User: The target is the DUF2922 domain-containing protein from Staphylococcus auricularis.

Target sequence: MNQTLELIFTDHTNKQIKLSLPNIITVPSETVVRDNMKALLDLDILRPTSGIPSRIHSAQLISKTTQTIFTYQPAHA

Starting antibody Fv: VH: QVQLVQSGAEVKKPGSSVKVSCKASGGTFGKHLISWVRQAPGQGLEWMGGIVPKIDLPNYAQKFQGRVTITADESTSTAYMELSSLRSEDTAVYYCARGEGLQSPLDFWGQGTLVTVSS VL: DIQMTQSPSSLSASVGDRVTITCRASQSISSYLNWYQQKPGKAPKLLIYAASKLQSGVPSRFSGSGSGTDFTLTISSLQPEDFATYYCQQYDEFPYTFGQGTKVEIK

Modelled complex:
Amino acid sequence: MNQTLELIFTDHTNKQIKLSLPNIITVPSETVVRDNMKALLDLDILRPTSGIPSRIHSAQLISKTTQTIFTYQPAHA
Amino acid sequence: QVQLVQSGAEVKKPGSSVKVSCKASGGTFGKHLISWVRQAPGQGLEWMGGIVPKIDLPNYAQKFQGRVTITADESTSTAYMELSSLRSEDTAVYYCARGEGLQSPLDFWGQGTLVTVSS
Amino acid sequence: DIQMTQSPSSLSASVGDRVTITCRASQSISSYLNWYQQKPGKAPKLLIYAASKLQSGVPSRFSGSGSGTDFTLTISSLQPEDFATYYCQQYDEFPYTFGQGTKVEIK
């Protein structure tokens, strides 16, 4: 199962800026995520097109699953 | 002037592992993205993964997830790429390359390391 | 993953010709597109970044254009030292991906 860690920052106008890290196997602790997000800001190495990130906002782990409930069966097509 | 110097060529048997080093000089090390890119003979370039040494979250392309480990040692300004469970299809030149940060071009490249996997 | 498709796969041209190579992304990558030159036995060399910005030390005959999904590398007057393979690469999101390459032969 592929999981994506989304790191969300805000710029000085509170616009959200997202950095996605795909292919996460082990979920990092909140402390590790916060420390790395702070380091990313302090090192000034994020260059998104949508703004200049200045504050940590949130982080989320995203996974997708699909369960088919039913599929159309064309009887008279 | 930034230079990336890689370890020498290796000949490996299938099923073994290889660890390639990439020593940086002439600039800062810890805040830059170090990527590993490979090129099979006569083929194109393939990004394997990368690390920012000061950030403890390396990222890997899905094709290599589970077989590749990318690490860095700030005290020696050296990045490493280890590829396990080698197959003949892993025969390639392996490059390290540096970008200023995330979403930055790879502006400095190592000389490449030929890894040959044969029985 | 973002697929990068280069065209053509190879070409032959004479010194002085204008050469155009195209690159198409499977989704918008804004202007996060690099062009690299690679000569046989050598590491790739960055030519163009951010779709259109010339890397320091690269001759002005090289230029890049485009945004979104369609990008072009142009060599305005091909020189003998431009014999090489050229790659586009997106760096908008991980995993970074390359085009398959365009081999330029000088005849």
């Amino acid at each position: 199962m592929n999981q994506t860690l989304e790191l969300i920052f805000t710029d000085h106008t509170n616009k959200q800026i997202k950095l996605s890290l795909p292919n996460i196997i082990t979920v990092p602790s909140e402390t590790v995520v916060r420390d790395n997000m702070k380091a990313l800001l302090d090192l000034d190495i994020l260059r998104p097109t949508s703004g200049i990130p200045s504050r940590i906002h949130s982080a989320q782990l995203i996974s997708k699953t699909t369960q088919t409930i039913f599929t159309y069966q064309p009887a008279h097509a | 002037q930034v230079q990336l110097v890689q370890s020498g060529a290796e000949v490996k048997k299938p099923g073994s592992s290889v660890k390639v080093s990439c020593k940086a000089s002439g600039g800062t090390f810890g805040k830059h993205l170090i990527s590993w890119v490979r090129q099979a003979p006569g083929q194109g370039l393939e990004w394997m993964g990368g690390i920012v040494p000061k950030i403890d979250l390396p990222n890997y392309a899905q094709k290599f997830q589970g077989r590749v480990t990318i690490t860095a040692d700030e005290s020696t300004s050296t990045a490493y790429m280890e590829l396990s469970s080698l197959r003949s299809e892993d025969t390639a030149v392996y490059y390290c390359a540096r970008g200023e940060g995330l979403q930055s071009p790879l502006d400095f490249w190592g000389q490449g390391t030929l890894v040959t996997v044969s029985s | 993953d973002i697929q990068m498709t280069q065209s053509p796969s190879s070409l032959s041209a004479s010194v002085g010709d204008r050469v155009t190579i195209t690159c198409r992304a499977s989704q918008s990558i804004s202007s996060y597109l690099n062009w690299y030159q690679q000569k046989p036995g050598k590491a790739p060399k960055l030519l163009i970044y951010a779709a259109s910005k010339l890397q320091s030390g690269v001759p002005s005959r090289f230029s890049g254009s485009g945004s979104g999904t369609d990008f072009t590398l142009t060599i305005s007057s091909l020189q003998p030292e431009d014999f090489a393979t050229y790659y586009c690469q997106q760096y908008d999101e991980f995993p970074y991906t390359f085009g398959q390459g365009t081999k330029v032969e000088i005849k």

All structures and binding changes here are computed predictions, unconfirmed by measurement.

Numbering each chain sequentially, is my colleague right that heavy-chain D56E binds more poorly than the starting design?

Model: No, predicted binding is comparable, so the starting design stays. D56, in CDR-H2, hydrogen-bonds through its backbone to target N36, on a helix. Glutamate keeps that bond and the negative charge, and its extra length adds no contact.

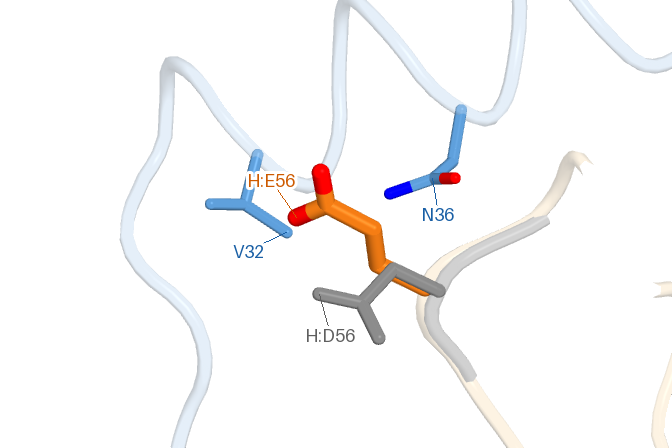
Heavy-chain D56E near target V32 and N36, with the old side chain gray, the new one orange and target residues blue. Only one of the repeated predictions is pictured each time, with dashes for its possible hydrogen bonds; the description keeps to bonds found in a majority of the models.

User: Would heavy-chain I55M be preferred over the starting design?

Model: No, the starting design is predicted to bind better. I55, also in CDR-H2, rests against target N36, A39, L40 and L43, a largely nonpolar helix face. The methionine design cannot be placed reliably, so its contacts are unknown. A long, flexible side chain may fit this surface less well than a compact, branched one.

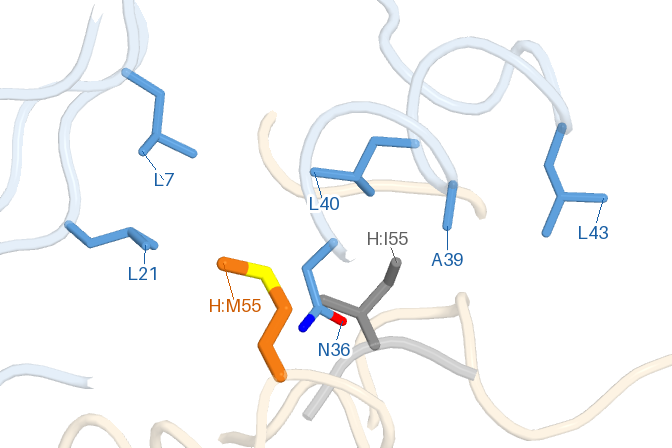
Heavy-chain I55M with target L7, L21, N36, A39, L40 and L43.

User: Does light-chain F94E leave affinity intact?

Model: No, predicted affinity drops sharply. F94, in CDR-L3, lays its ring against L21 and P22 on a target strand. Glutamate yields no trustworthy model of the complex, but a charged group is plausibly a poor substitute for a ring on this nonpolar patch.

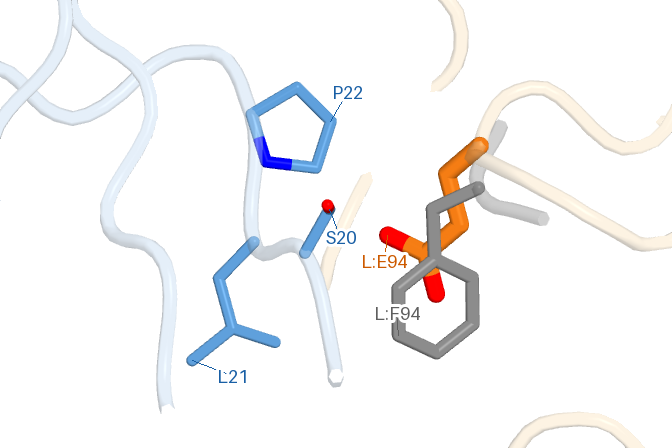
Light-chain F94E beside target S20, L21 and P22.

User: Is the binder improved by heavy-chain D56Y?

Model: It appears not; predicted binding worsens. The binding arrangement becomes uncertain, so it is unclear whether the backbone bond to target N36 survives. Since glutamate is tolerated, the bulk of the ring may be the difficulty.

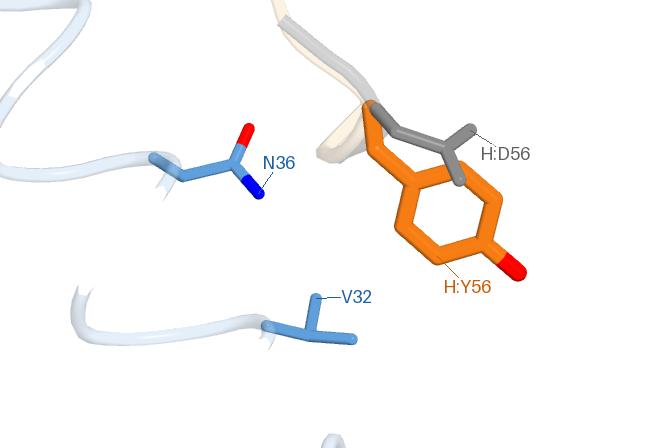
Heavy-chain D56Y near target V32 and N36.

User: My colleague thinks heavy-chain I55L binds more poorly than the starting design. Is that true?

Model: Yes, the predictions agree with your colleague. Isoleucine's contacts with target N36, A39, L40 and L43 give way to an unresolved interface. Leucine is the same size and similarly nonpolar, but branches farther from the backbone, which suggests that shape matters here.

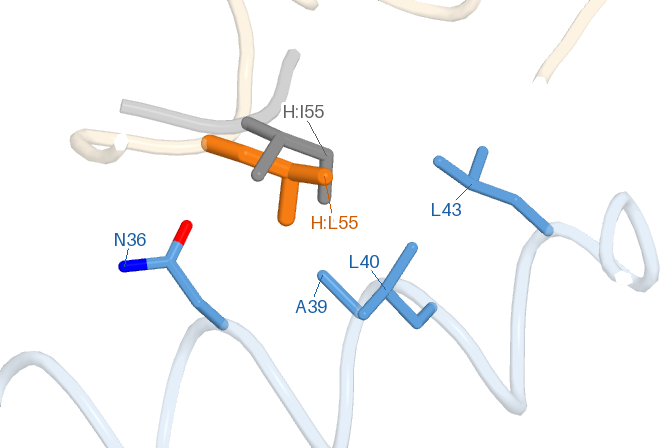
Heavy-chain I55L against target N36, A39, L40 and L43.

User: Would light-chain Y32M be preferred for engaging the target?

Model: Yes, it is predicted to bind better and becomes the best design so far. Y32, in CDR-L1, hydrogen-bonds to the backbone of target loop residues R47 and T49 and leans on T49. Methionine gives up the bonds and keeps the T49 contact. That alone does not explain the gain, though a flexible side chain might settle more easily against the loop.

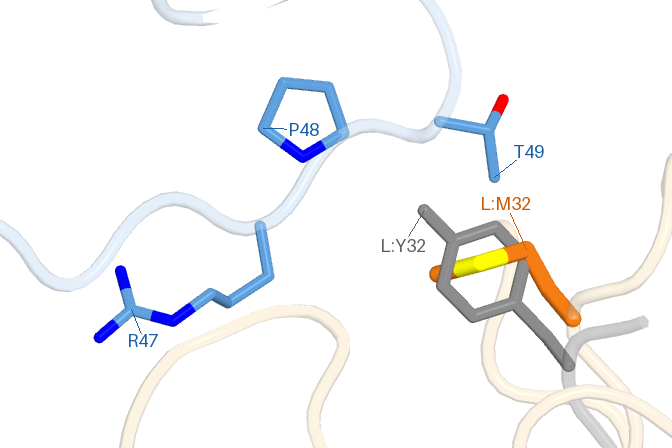
Light-chain Y32M beside target R47, P48 and T49.

User: With light-chain M32 carried forward, does heavy-chain I55T leave affinity intact?

Model: No, computed affinity falls steeply, and no dependable binding geometry emerges. Threonine branches at the beta carbon as isoleucine does, but is smaller and carries a hydroxyl. That polar group probably sits badly where isoleucine covers target A39, L40 and L43.

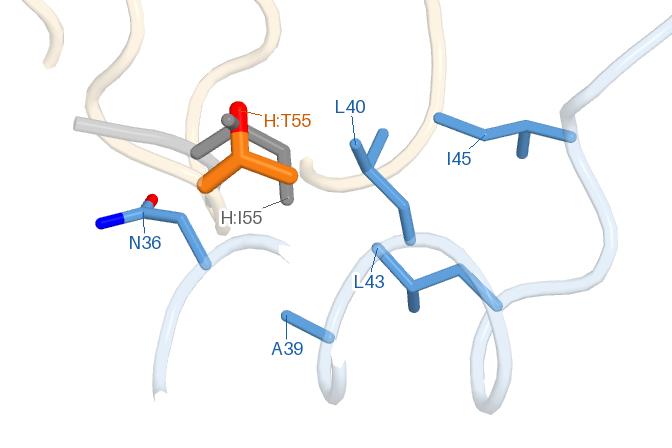
Heavy-chain I55T with target N36, A39, L40, L43 and I45.

User: Does light-chain F94I improve the binder?

Model: It appears not; predicted binding is much worse. The model cannot position this design with confidence. Isoleucine is nonpolar, so hydrophobicity alone seems insufficient, and target L21 and P22 may need the broad, flat face of phenylalanine.

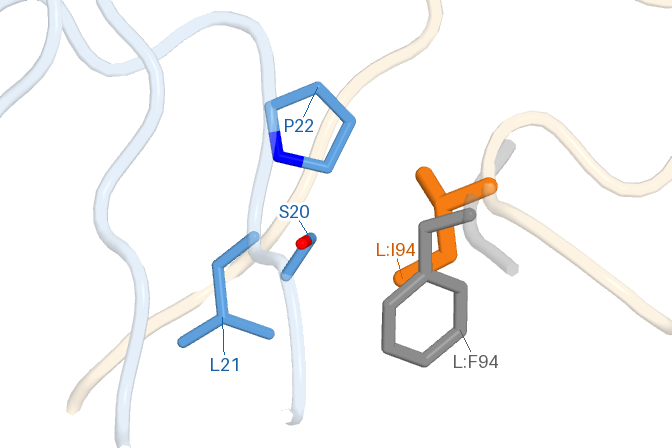
Light-chain F94I near target S20, L21 and P22.

User: Is heavy-chain I55V a poorer binder than the best design so far, as my colleague suspects?

Model: No, modelled binding is comparable, and I55 stays. Valine still touches target N36 and L40, while losing A39 and L43. Alongside methionine, leucine and threonine, this suggests that the position needs a side chain both beta-branched and nonpolar, with reach mattering less.

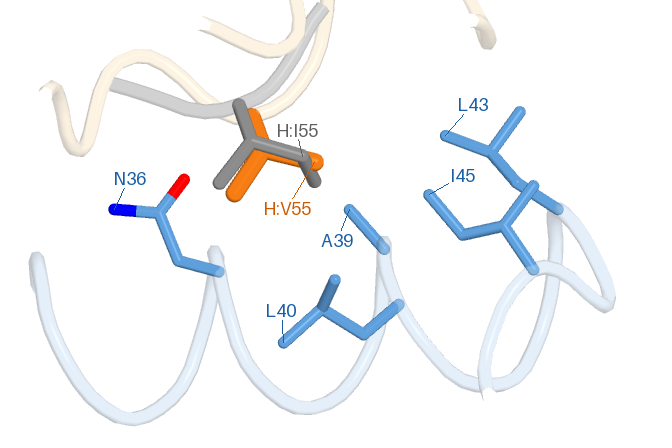
Heavy-chain I55V among target N36, A39, L40, L43 and I45.

User: Would heavy-chain K54A be preferred over the best design so far?

Model: No, the best design so far is predicted to bind far better. K54, in CDR-H2, lies against target L43, whereas alanine hardly reaches it. Lysine's long hydrocarbon stem probably serves as a nonpolar cover for that leucine, although losing the charge could also contribute.

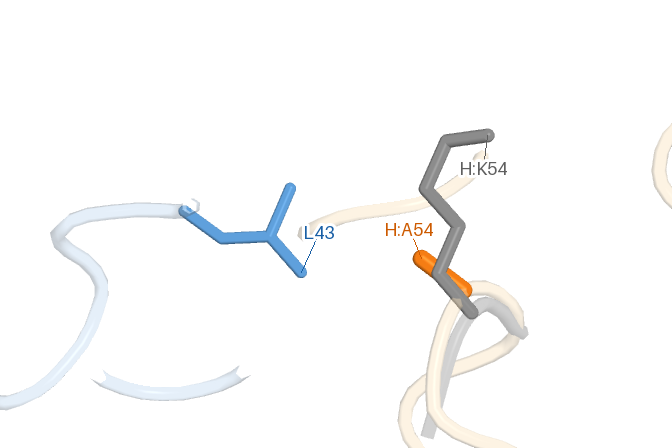
Heavy-chain K54A next to target L43.

User: Does affinity survive light-chain F94R?

Model: No, predicted affinity drops heavily, with no reliable structure to show new contacts. Arginine is large and has a flat tip, but is charged and flexible. With glutamate and isoleucine also faring badly, the aromatic ring looks important for covering target L21 and P22.

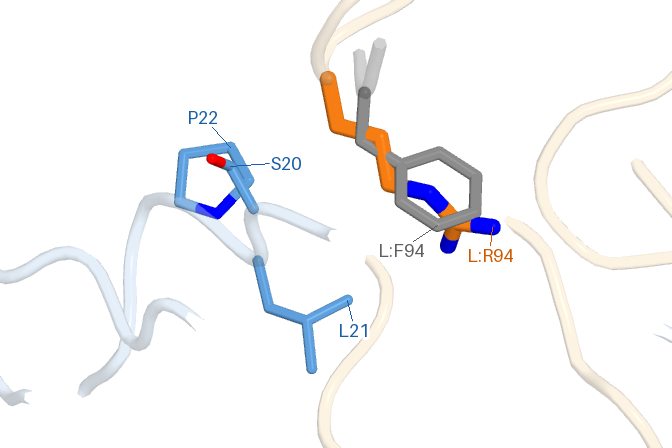
Light-chain F94R beside target S20, L21 and P22.

User: Is the binder improved by heavy-chain L102G?

Model: It appears not; computed binding weakens greatly. L102, in CDR-H3, presses against target L19 and forms a backbone-to-backbone hydrogen bond with target I45. Glycine keeps the bond but loses L19, and neighboring heavy-chain Q103 loses its contact with target R47. The leucine likely both buries nonpolar surface and steadies its own loop.

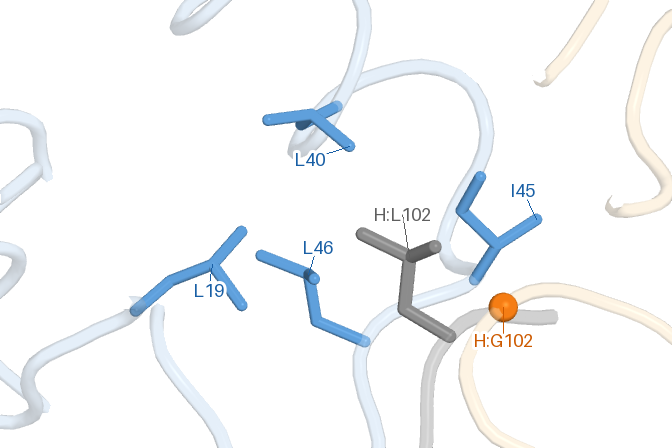
Heavy-chain L102G with target L19, L40, I45 and L46.

User: My colleague expects heavy-chain L57S to bind more poorly than the best design so far. Does it?

Model: Yes, by a wide margin in the predictions. L57, in CDR-H2, spans target L21 on the strand and N36 on the helix. The serine complex is too uncertain to read, but a small polar residue would presumably leave that space unfilled.

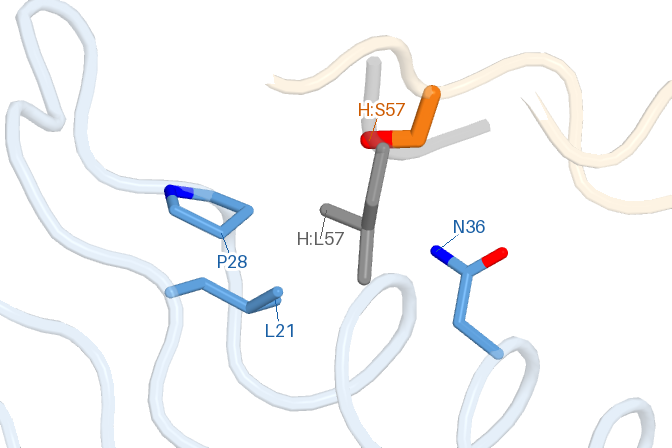
Heavy-chain L57S near target L21, P28 and N36.

User: Would heavy-chain G101F be preferred for engaging the target?

Model: Yes, it is predicted to bind better and becomes the best design so far. G101, in CDR-H3, only grazes target I45, while phenylalanine settles against both I45 and R47. The ring seems to fill unused space, where isoleucine and the long arginine side chain offer suitable surfaces.

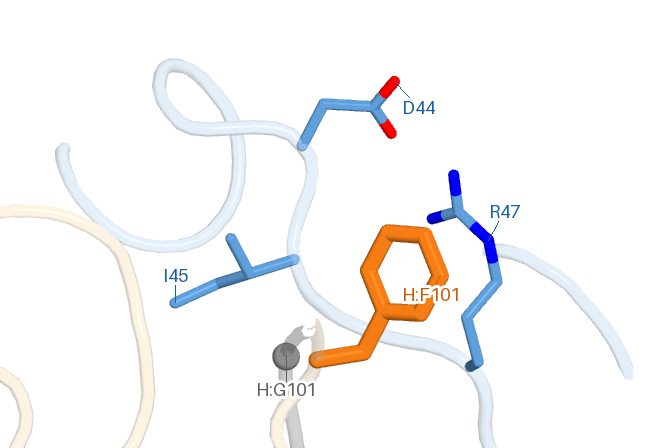
Heavy-chain G101F beside target D44, I45 and R47.

User: Keeping heavy-chain F101, does heavy-chain V52L leave affinity intact?

Model: No, predicted affinity falls a long way. V52, in CDR-H2, sits against target I45, and with leucine the model finds no convincing fit. The site may be too snug for a longer side chain, or may depend on valine's branching near the backbone.

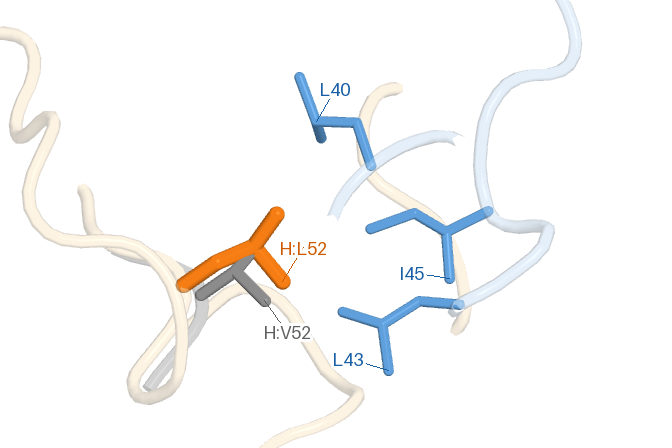
Heavy-chain V52L with target L40, L43 and I45.

User: Is the binder improved by heavy-chain D56T?

Model: It appears so; predicted binding strengthens, making this the best design so far. Threonine retains aspartate's backbone hydrogen bond to target N36 and adds a side-chain bond to the same residue. A short hydroxyl-bearing side chain seems well placed to meet that amide, which aspartate and glutamate engage only through their backbone.

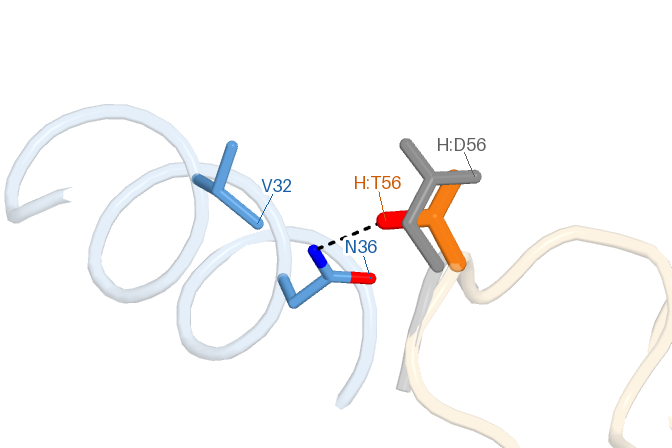
Heavy-chain D56T near target V32 and N36.

User: With heavy-chain T56 in place, is my colleague right that heavy-chain N59V binds more poorly?

Model: No, predicted binding is comparable, so N59 stays. This CDR-H2 asparagine hydrogen-bonds to the backbone of target P22. Valine instead rests against the proline, and heavy-chain framework Q65 gains a contact with target N23. The new packing may roughly offset the lost bond.

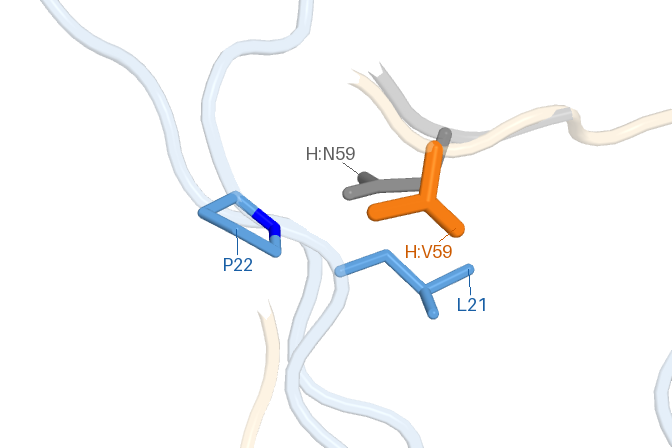
Heavy-chain N59V beside target L21 and P22.

User: Which design is best overall?

Model: The one combining light-chain Y32M with heavy-chain G101F and D56T. It is predicted to bind far better than the starting design, and its interface is modelled with confidence.

Final sequence: VH: QVQLVQSGAEVKKPGSSVKVSCKASGGTFGKHLISWVRQAPGQGLEWMGGIVPKITLPNYAQKFQGRVTITADESTSTAYMELSSLRSEDTAVYYCARGEFLQSPLDFWGQGTLVTVSS VL: DIQMTQSPSSLSASVGDRVTITCRASQSISSMLNWYQQKPGKAPKLLIYAASKLQSGVPSRFSGSGSGTDFTLTISSLQPEDFATYYCQQYDEFPYTFGQGTKVEIK

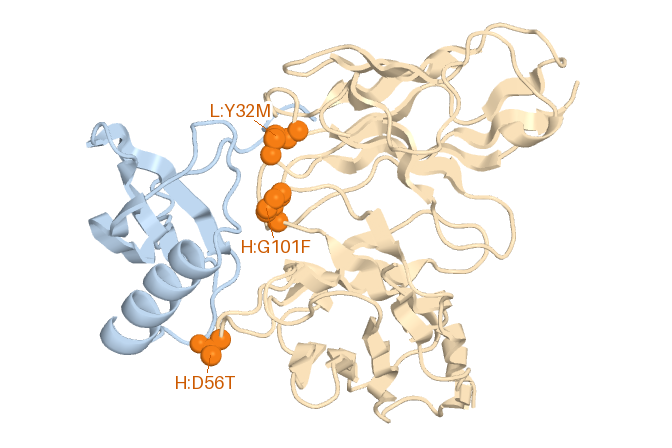
The whole final complex, target pale blue and binder pale orange, with side chains that differ from the start as orange spheres.

User: What does this target want from a binder?

Model: The predictions favor close-fitting nonpolar contacts, supported by well-placed hydrogen bonds. Along the target helix from N36 to L43, they favor beta-branched, nonpolar isoleucine or valine at heavy-chain 55, lysine's long reach at heavy-chain 54, and threonine at heavy-chain 56 to bond with N36.

On the target strand, they favor the ring of light-chain F94 over L21 and P22, with heavy-chain L57 bridging L21 and the helix. Heavy-chain 59 accepts either asparagine or valine against P22.

Around the target loop from I45 to T49, they favor compact V52, aromatic F101 and L102 in the heavy chain, the last also reaching target L19, and methionine over tyrosine at light-chain 32.

They disfavor cutting heavy-chain K54, L57 or L102 down to small residues, enlarging heavy-chain V52 to leucine, putting tyrosine at heavy-chain 56, and placing a polar or differently branched residue at heavy-chain 55. Charged or aliphatic replacements for light-chain F94 are also best avoided.